Engineer: The target is a GGDEF domain-containing protein from Photobacterium leiognathi, and the binder is a 69-residue minibinder.

Target sequence: MRDNLTSLYNRRGMDKLTNQITTDKSKQPLPLVVMMCDIDHFKSIDDQFGHLVGDQVIVNVSEQIQACVRVNDVAIRYGGEEFLILLPNTPLANAHIVAERIRNAVYNIPVHHQNMSPISISIGVSQQHKGDNLDSLIREADKALYQAKQNGRNCVVIAPCECEEIRLKHA

Starting binder: MLSQRERVIEAFNRIIKELGYDIPYDEDDPDFTPFGLKERGQSPEAVRRYRYYMRLLKNDPEEFLRLAQ

The predicted pose of the binder on its target:
């Protein structure tokens, strides 16, 4: 259920936890917010400084994410340099604050390697509306993340964004 | 007859009082995180202890509840 490098949940652990979150609707009403995050230029870090440094960057970013989330929030290593964050019962304004805290916390990670630029992340945010399921929220957050990268990276975009039909991320 | 969720809330409320934090615990408040405690002026020791309890709850909820009676 957990990622070996970061101890965050992996996708398998996410599936179990999200069933619990999405089926507990006895509480009214504050929405689920989803944030999809990518480490900017991560391939360049791997290529220039090696995989050991790249792994340390992933660990450091995961630690900043964990420091910025509440007890009931869920942080997931979704892919190699991708993180998914679930914020239950969270107004969108608060979710935006949390996303900006994460972005700033990552940007302020001390870098000790000569010629290494500050680490940054881009974040896409989506909020649950009536009738939305988790897969729909993840897709919308992913579209917003793509727009954040198009906007120059190191920024937060909240769905819905102007970017329709984002198909370039499909494998 | 407190639920597990209610027992966790009570435990964190005791923890933050023992750390010297004046604001009552609220599980939905975005400031109840290691980052938020730091930004509100808590010592590095208090922040480290809060992070420890968060990790303990996630890794071993029964031990968390036992320690935080």
């Amino acid at each position: 259920m957990r990622d070996n490098l970061t101890s965050l949940y992996n996708r398998r652990g996410m599936d179990k936890l999200t069933n619990q979150i999405t089926t507990d609707k006895s509480k009214q009403p504050l929405p689920l917010v989803v944030m999809m995050c990518d480490i900017d230029h991560f391939k360049s870090i791997d290529d220039q400084f090696g995989h050991l440094v790249g792994d340390q960057v992933i660990v450091n970013v995961s630690e900043q994410i964990q420091a910025c989330v509440r007890v009931n929030d869920v942080a997931i290593r979704y892919g190699g340099e991708e993180f998914l964050i679930l914020l239950p019962n969270t107004p969108l304004a608060n979710a935006h604050i949390v996303a900006e805290r994460i972005r700033n916390a990552v940007y302020n990670i001390p870098v000790h390697h000569q010629n290494m630029s500050p680490i940054s992340i881009s974040i896409g945010v989506s909020q649950q509306h009536k009738g939305d399921n988790l897969d729909s929220l993840i897709r919308e957050a992913d579209k917003a993340l793509y727009q954040a990268k198009q906007n120059g990276r190191n920024c937060v975009v909240i769905a819905p964004c102007e970017c329709e039909e984002i198909r370039l991320k499909h494998a | 007859m407190l639920s597990q969720r209610e027992r966790v809330i009570e435990a964190f409320n005791r923890i933050i009082k023992e750390l010297g934090y004046d604001i009552p615990y609220d599980e939905d408040d975005p400031d109840f995180t290691p980052f938020g405690l730091k930004e509100r002026g808590q010592s590095p020791e208090a922040v480290r202890r809060y992070r420890y309890y968060m990790r303990l709850l996630k890794n071993d909820p029964e031990e968390f509840l036992r320690l935080a009676q």

Where does the binder sit?

Analyst: On a patch of helix and loop that includes the target's A67 through N72, with R101 alongside. The binder faces it mainly with the loop leading into helix 2, the start of that helix, and part of helix 3. All structures and binding effects here are computed estimates that only experiments could confirm.

Engineer: The first candidate pairs T33I in that loop with F35L in helix 2. How does it fare?

Analyst: It is expected to hurt badly. Binder T33 hydrogen-bonds to the target's A67 backbone and rests against C68, V69 and R70, while F35 makes a backbone hydrogen bond with A67 and lies against C68 and R101. The candidate has no reliable docking position. Losing the threonine hydroxyl may matter, but the mutations can't be separated.

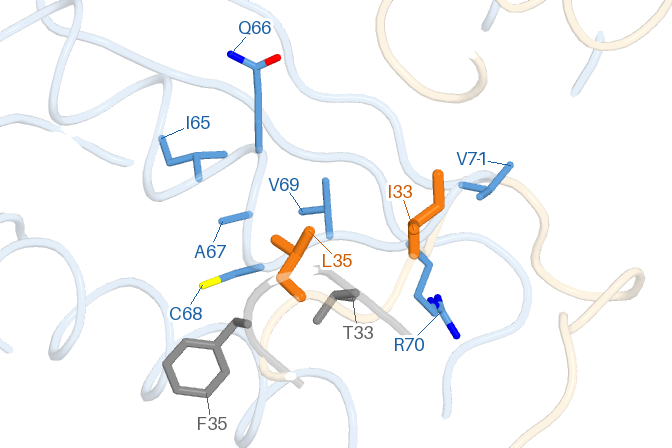
T33I and F35L, overlaid on the earlier pose near target I65 through V71, with old side chains gray, new ones orange and target residues blue. Dashes in these pictures mark polar contacts in a single prediction; the text goes by what most predictions agree on, which may be fewer bonds.

Engineer: What about D28N in the loop, with Y50R in helix 3?

Analyst: The modelled interface deteriorates sharply. Binder D28 has a backbone hydrogen bond to target R70, and Y50 only grazes V71; afterwards, no dependable placement emerges. Both mutations make the binder more positive, which may be unwelcome at a site bearing arginines.

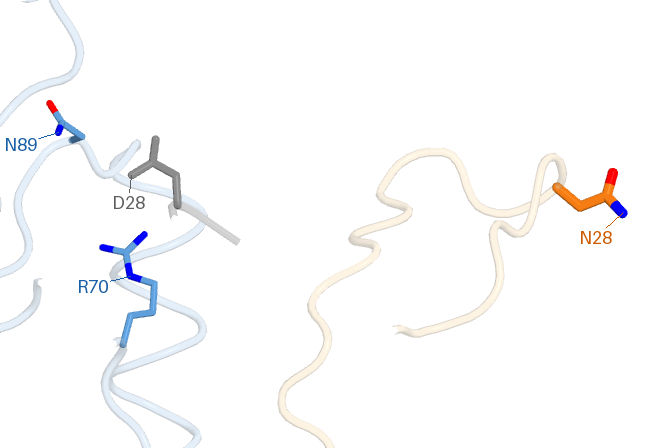
D28N overlaid on the earlier pose, with target R70 and N89.

Engineer: And E27H in the loop, with L57I in helix 3?

Analyst: That pair is expected to hurt greatly. Binder E27 hydrogen-bonds to target N72, and L57 just brushes V71. With histidine and isoleucine there, the binder's position becomes uncertain, so neither mutation can be singled out.

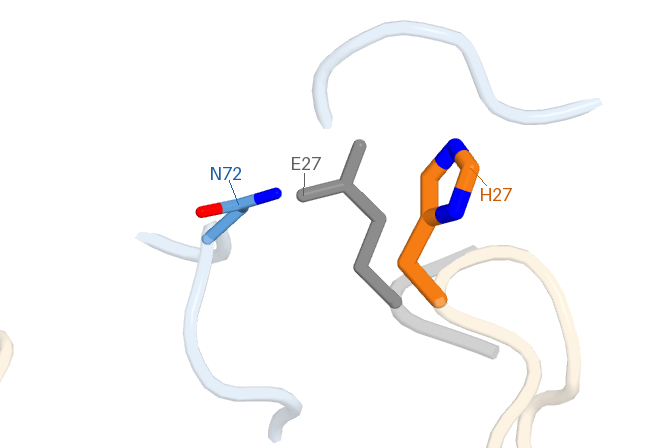
E27H beside target N72.

Engineer: What does E27P do alone?

Analyst: The modelled interface deteriorates severely, and the starting design remains the running best. Proline cannot reproduce the glutamate's hydrogen bond to target N72, and it constrains the loop. No convincing complex is predicted, though the cause may lie partly in this particular binder background.

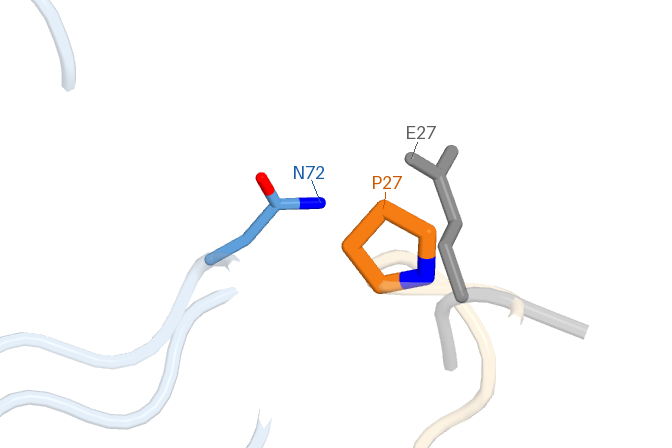
E27P overlaid on the earlier pose, next to target N72.

Engineer: How about F12M in helix 1, together with F35Q?

Analyst: This is expected to help, and both mutations carry forward into the running best. Binder F12 touches target V71, whereas M12 has no lasting target contact. Q35 keeps the backbone hydrogen bond with A67 and the contacts with C68 and R101, and also nestles against A67.

Elsewhere, binder E39 now lies against target R101 and forms a salt bridge with it, binder L57 settles onto V71, and binder R5 no longer sits near the like charge of target K27. Those shifts plausibly explain the gain, but neither mutation can take sole credit.

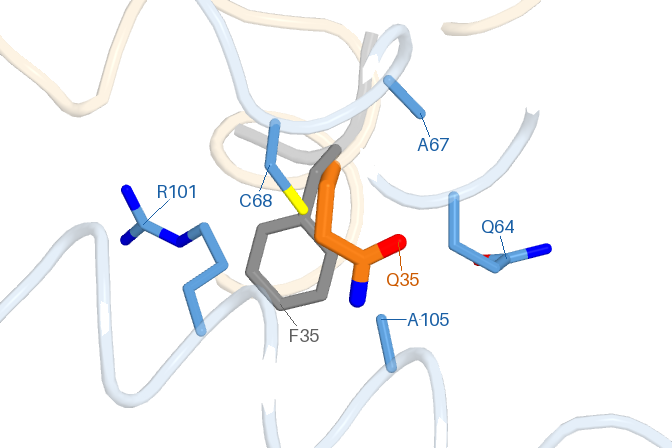
F35Q with target Q64, A67, C68, R101 and A105.

Engineer: What happens with E39L, in helix 2?

Analyst: A large deterioration of the modelled interface. Leucine offers a greasy surface but no charge to replace the glutamate's salt bridge with target R101, and the binder no longer docks convincingly. That suggests the charge pairing matters.

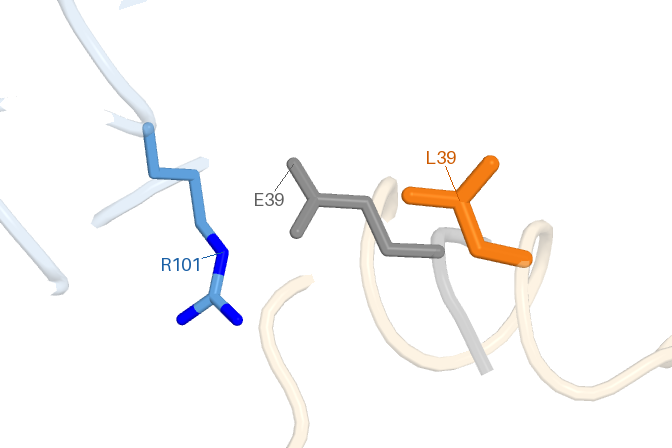
E39L overlaid on the earlier pose, beside target R101.

Engineer: And Q42L, in the loop after helix 2?

Analyst: The modelled interface improves, so L42 joins M12 and Q35 in the running best. Neither glutamine nor leucine makes sustained contact with the target here, so the contacts don't explain the gain.

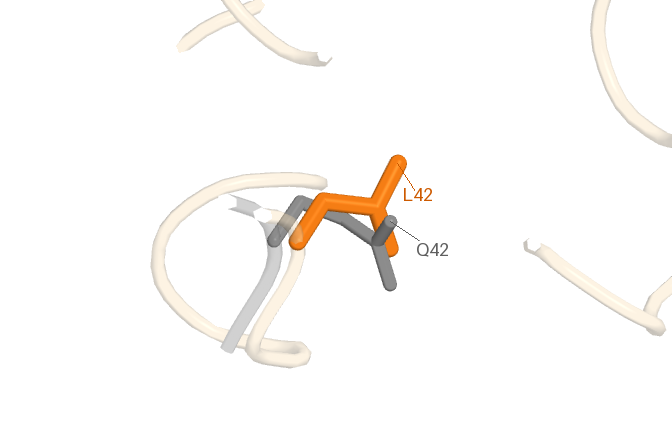
Q42L, with no target residue close enough to be drawn.

Engineer: Suppose Q35E is combined with M54W in helix 3?

Analyst: That is expected to hurt substantially. Binder E35 retains the glutamine's contacts. M54 rests on target R70 and V71, and the larger tryptophan extends that to Q66 and V69, while binder K58 gains a hydrogen bond to the R70 backbone. The added contacts don't account for the loss; placing a charge at 35, against A67 and C68, could be costly.

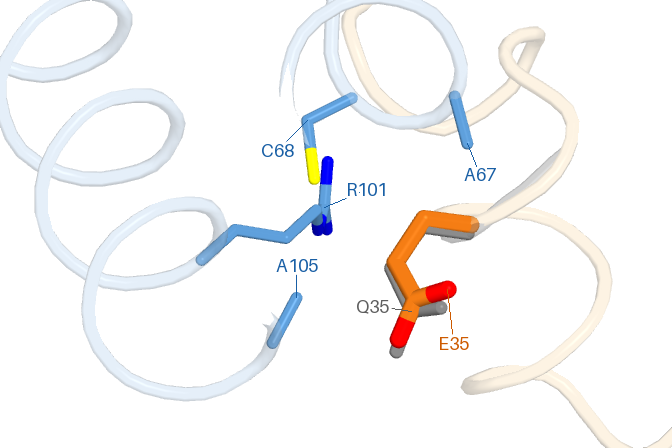
Q35E with target A67, C68, R101 and A105.

Engineer: What does E27P do on the current running best?

Analyst: The modelled interface is essentially unchanged, and the mutation isn't adopted. The hydrogen bond to target N72 disappears, and proline only skims R70 and N72. Since the same mutation is so damaging in the starting design, the improved binder probably depends less on this position.

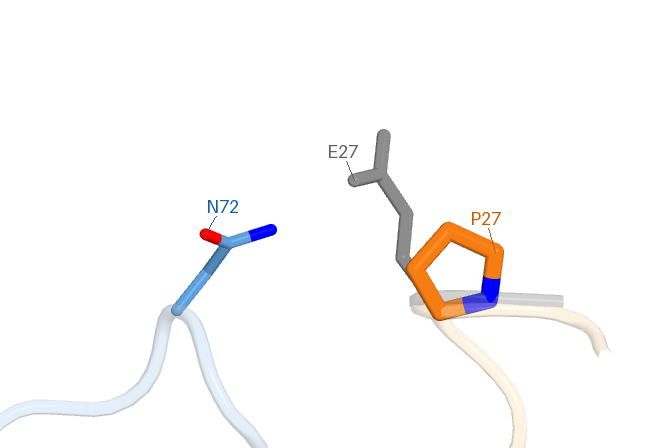
E27P near target N72.

Engineer: What about R49K, in helix 3?

Analyst: It is expected to make little difference, so R49 stays. Both side chains are positive and neither engages the target consistently, which fits a neutral swap.

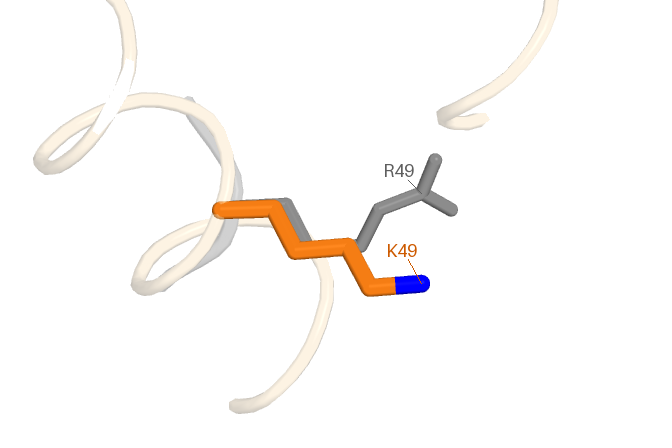
R49K, with no target residue near enough to be shown.

Engineer: How do P30T in the loop and G36A in helix 2 fare?

Analyst: Together they are expected to hurt. Binder P30 leans on target N94, while threonine meets R70 and V98 instead; both keep a backbone hydrogen bond to R101. Position 36 only brushes R101 either way. The hydrogen bonds from binder E27 to N72 and from T33 to A67 are lost. Replacing proline and glycine, which both shape backbones, may shift the loop.

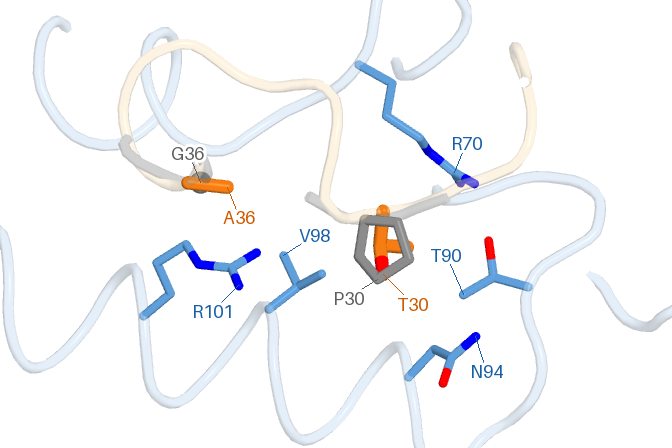
P30T and G36A with target R70, T90, N94, V98 and R101.

Engineer: And M54Q with K58F, both in helix 3?

Analyst: The modelled interface deteriorates. Binder Q54 keeps the methionine's contact with target V71 and adds a hydrogen bond to the V69 backbone, but gives up R70. K58 rests on V71 in the running best, whereas phenylalanine meets target R2 and Y9. The new contacts apparently don't repay the reduced cover over R70 and V71.

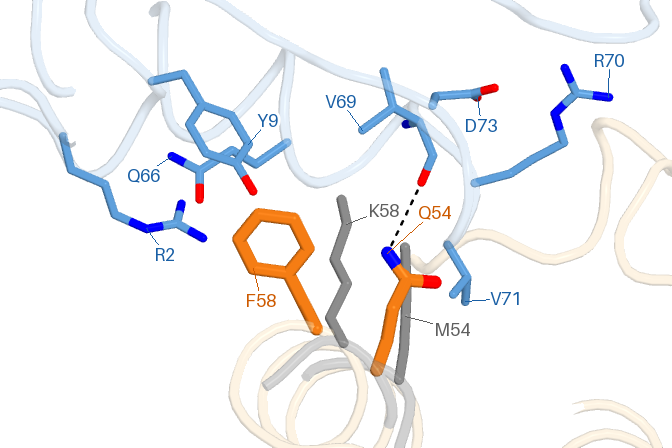
M54Q and K58F with target R2, Y9, Q66, V69, R70, V71 and D73.

Engineer: What about Q35E by itself?

Analyst: Alone, it is expected to hurt severely. The glutamine's snug fit against target A67, C68 and R101 gives way to an uncertain placement. Glutamate is nearly the same shape, so its charge is the likely problem, even with R101 nearby. This mutation could therefore account for the earlier loss without any contribution from M54W.

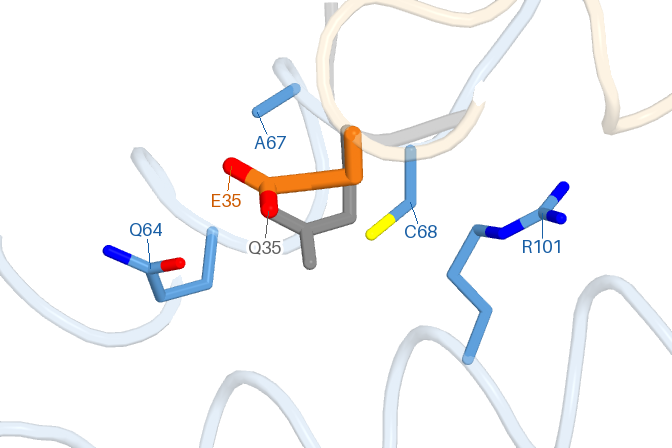
Q35E overlaid on the earlier pose, with target Q64, A67, C68 and R101.

Engineer: How does E39K do alongside L57V?

Analyst: The modelled interface deteriorates greatly. Binder K39 loses the salt bridge and has no stable target contact. The shorter V57 still reaches target V71, but binder T33 loses its hydrogen bond to A67. Charge reversal beside R101 is the likelier cause, consistent with E39L, though L57V may contribute.

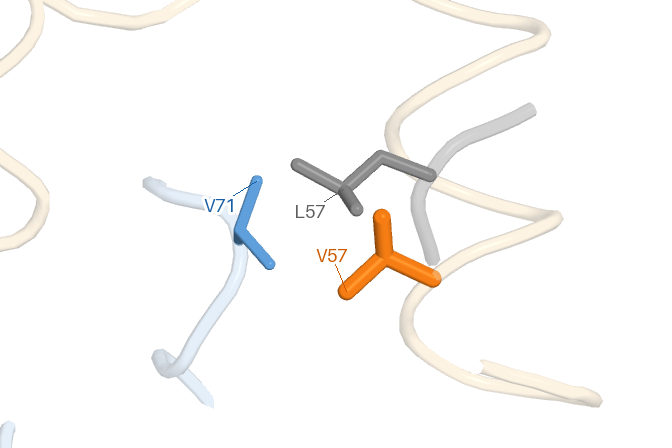
L57V against target V71.

Engineer: And T33N with Q35M?

Analyst: They are expected to hurt considerably. Binder T33 and Q35 both hydrogen-bond to the target's A67 backbone and lie against C68, and their replacements leave no trustworthy docked arrangement. Asparagine is polar but shaped differently from threonine, and methionine lacks glutamine's amide; either difference could matter.

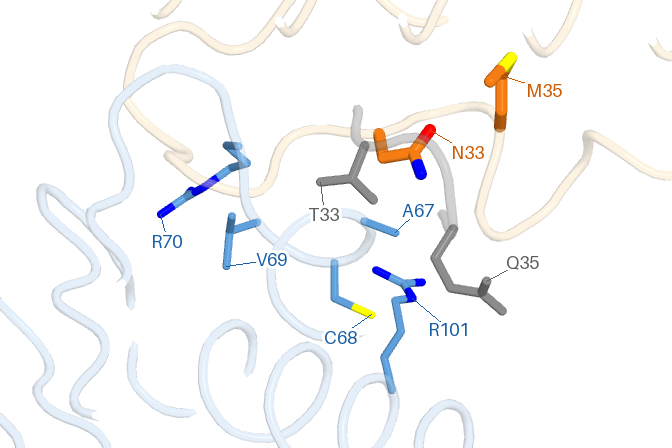
T33N and Q35M overlaid on the earlier pose, with target A67, C68, V69, R70 and R101.

Engineer: What about D28Y with L57I?

Analyst: The modelled interface holds about level, so neither is adopted. Binder Y28 keeps the backbone hydrogen bond to target R70, adds a hydrogen bond to N72, and lies against N72, P88 and N89. I57 touches V71 as leucine does, but binder T33 loses its hydrogen bond to A67. Gains and losses may cancel, and a negative charge at 28 appears dispensable here.

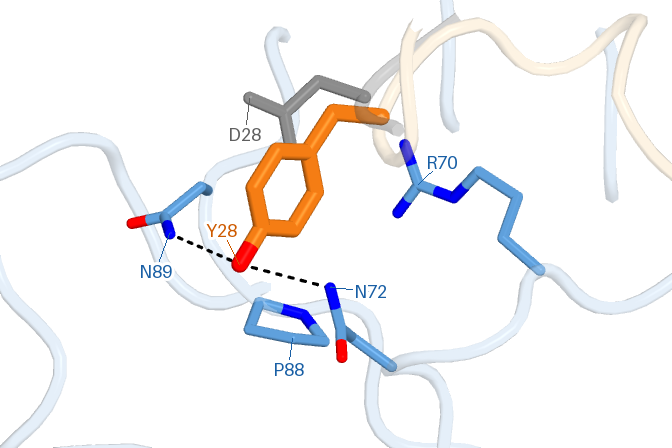
D28Y with target R70, N72, P88 and N89.

Engineer: Which design comes out best overall?

Analyst: The one carrying F12M, F35Q and Q42L. Its modelled interface is much improved over the start, and the arrangement is predicted with confidence.

Final binder: MLSQRERVIEAMNRIIKELGYDIPYDEDDPDFTPQGLKERGLSPEAVRRYRYYMRLLKNDPEEFLRLAQ

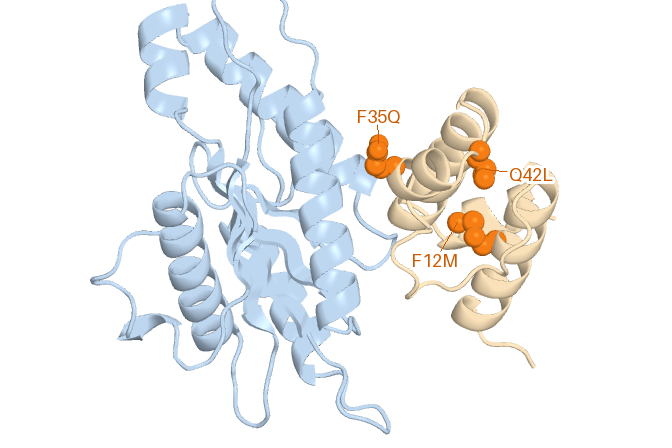
The whole final complex, with the target pale blue, the binder pale orange and the side chains that differ from the start as orange spheres.

Engineer: So what does this target want from a binder?

Analyst: The predictions favor acidic partners for target R101, supplied by binder D31 and E39, with direct support for keeping E39. Along target A67 to R70, they favor a compact threonine at binder 33 and an uncharged glutamine at 35. Both replacements of T33 fare badly, though always with a second mutation. Around target V71, they favor the largely nonpolar cover of binder M54, L57 and the long side chain of K58.

Binder P30 and G36 are best kept, probably for loop shape, and L42 is favored for reasons the contacts don't reveal. Positions 27, 28 and 49 look more forgiving in the improved binder. The predictions argue against glutamate at 35, against removing or reversing the negative charge at 39, and against adding bulk simply to make more contacts.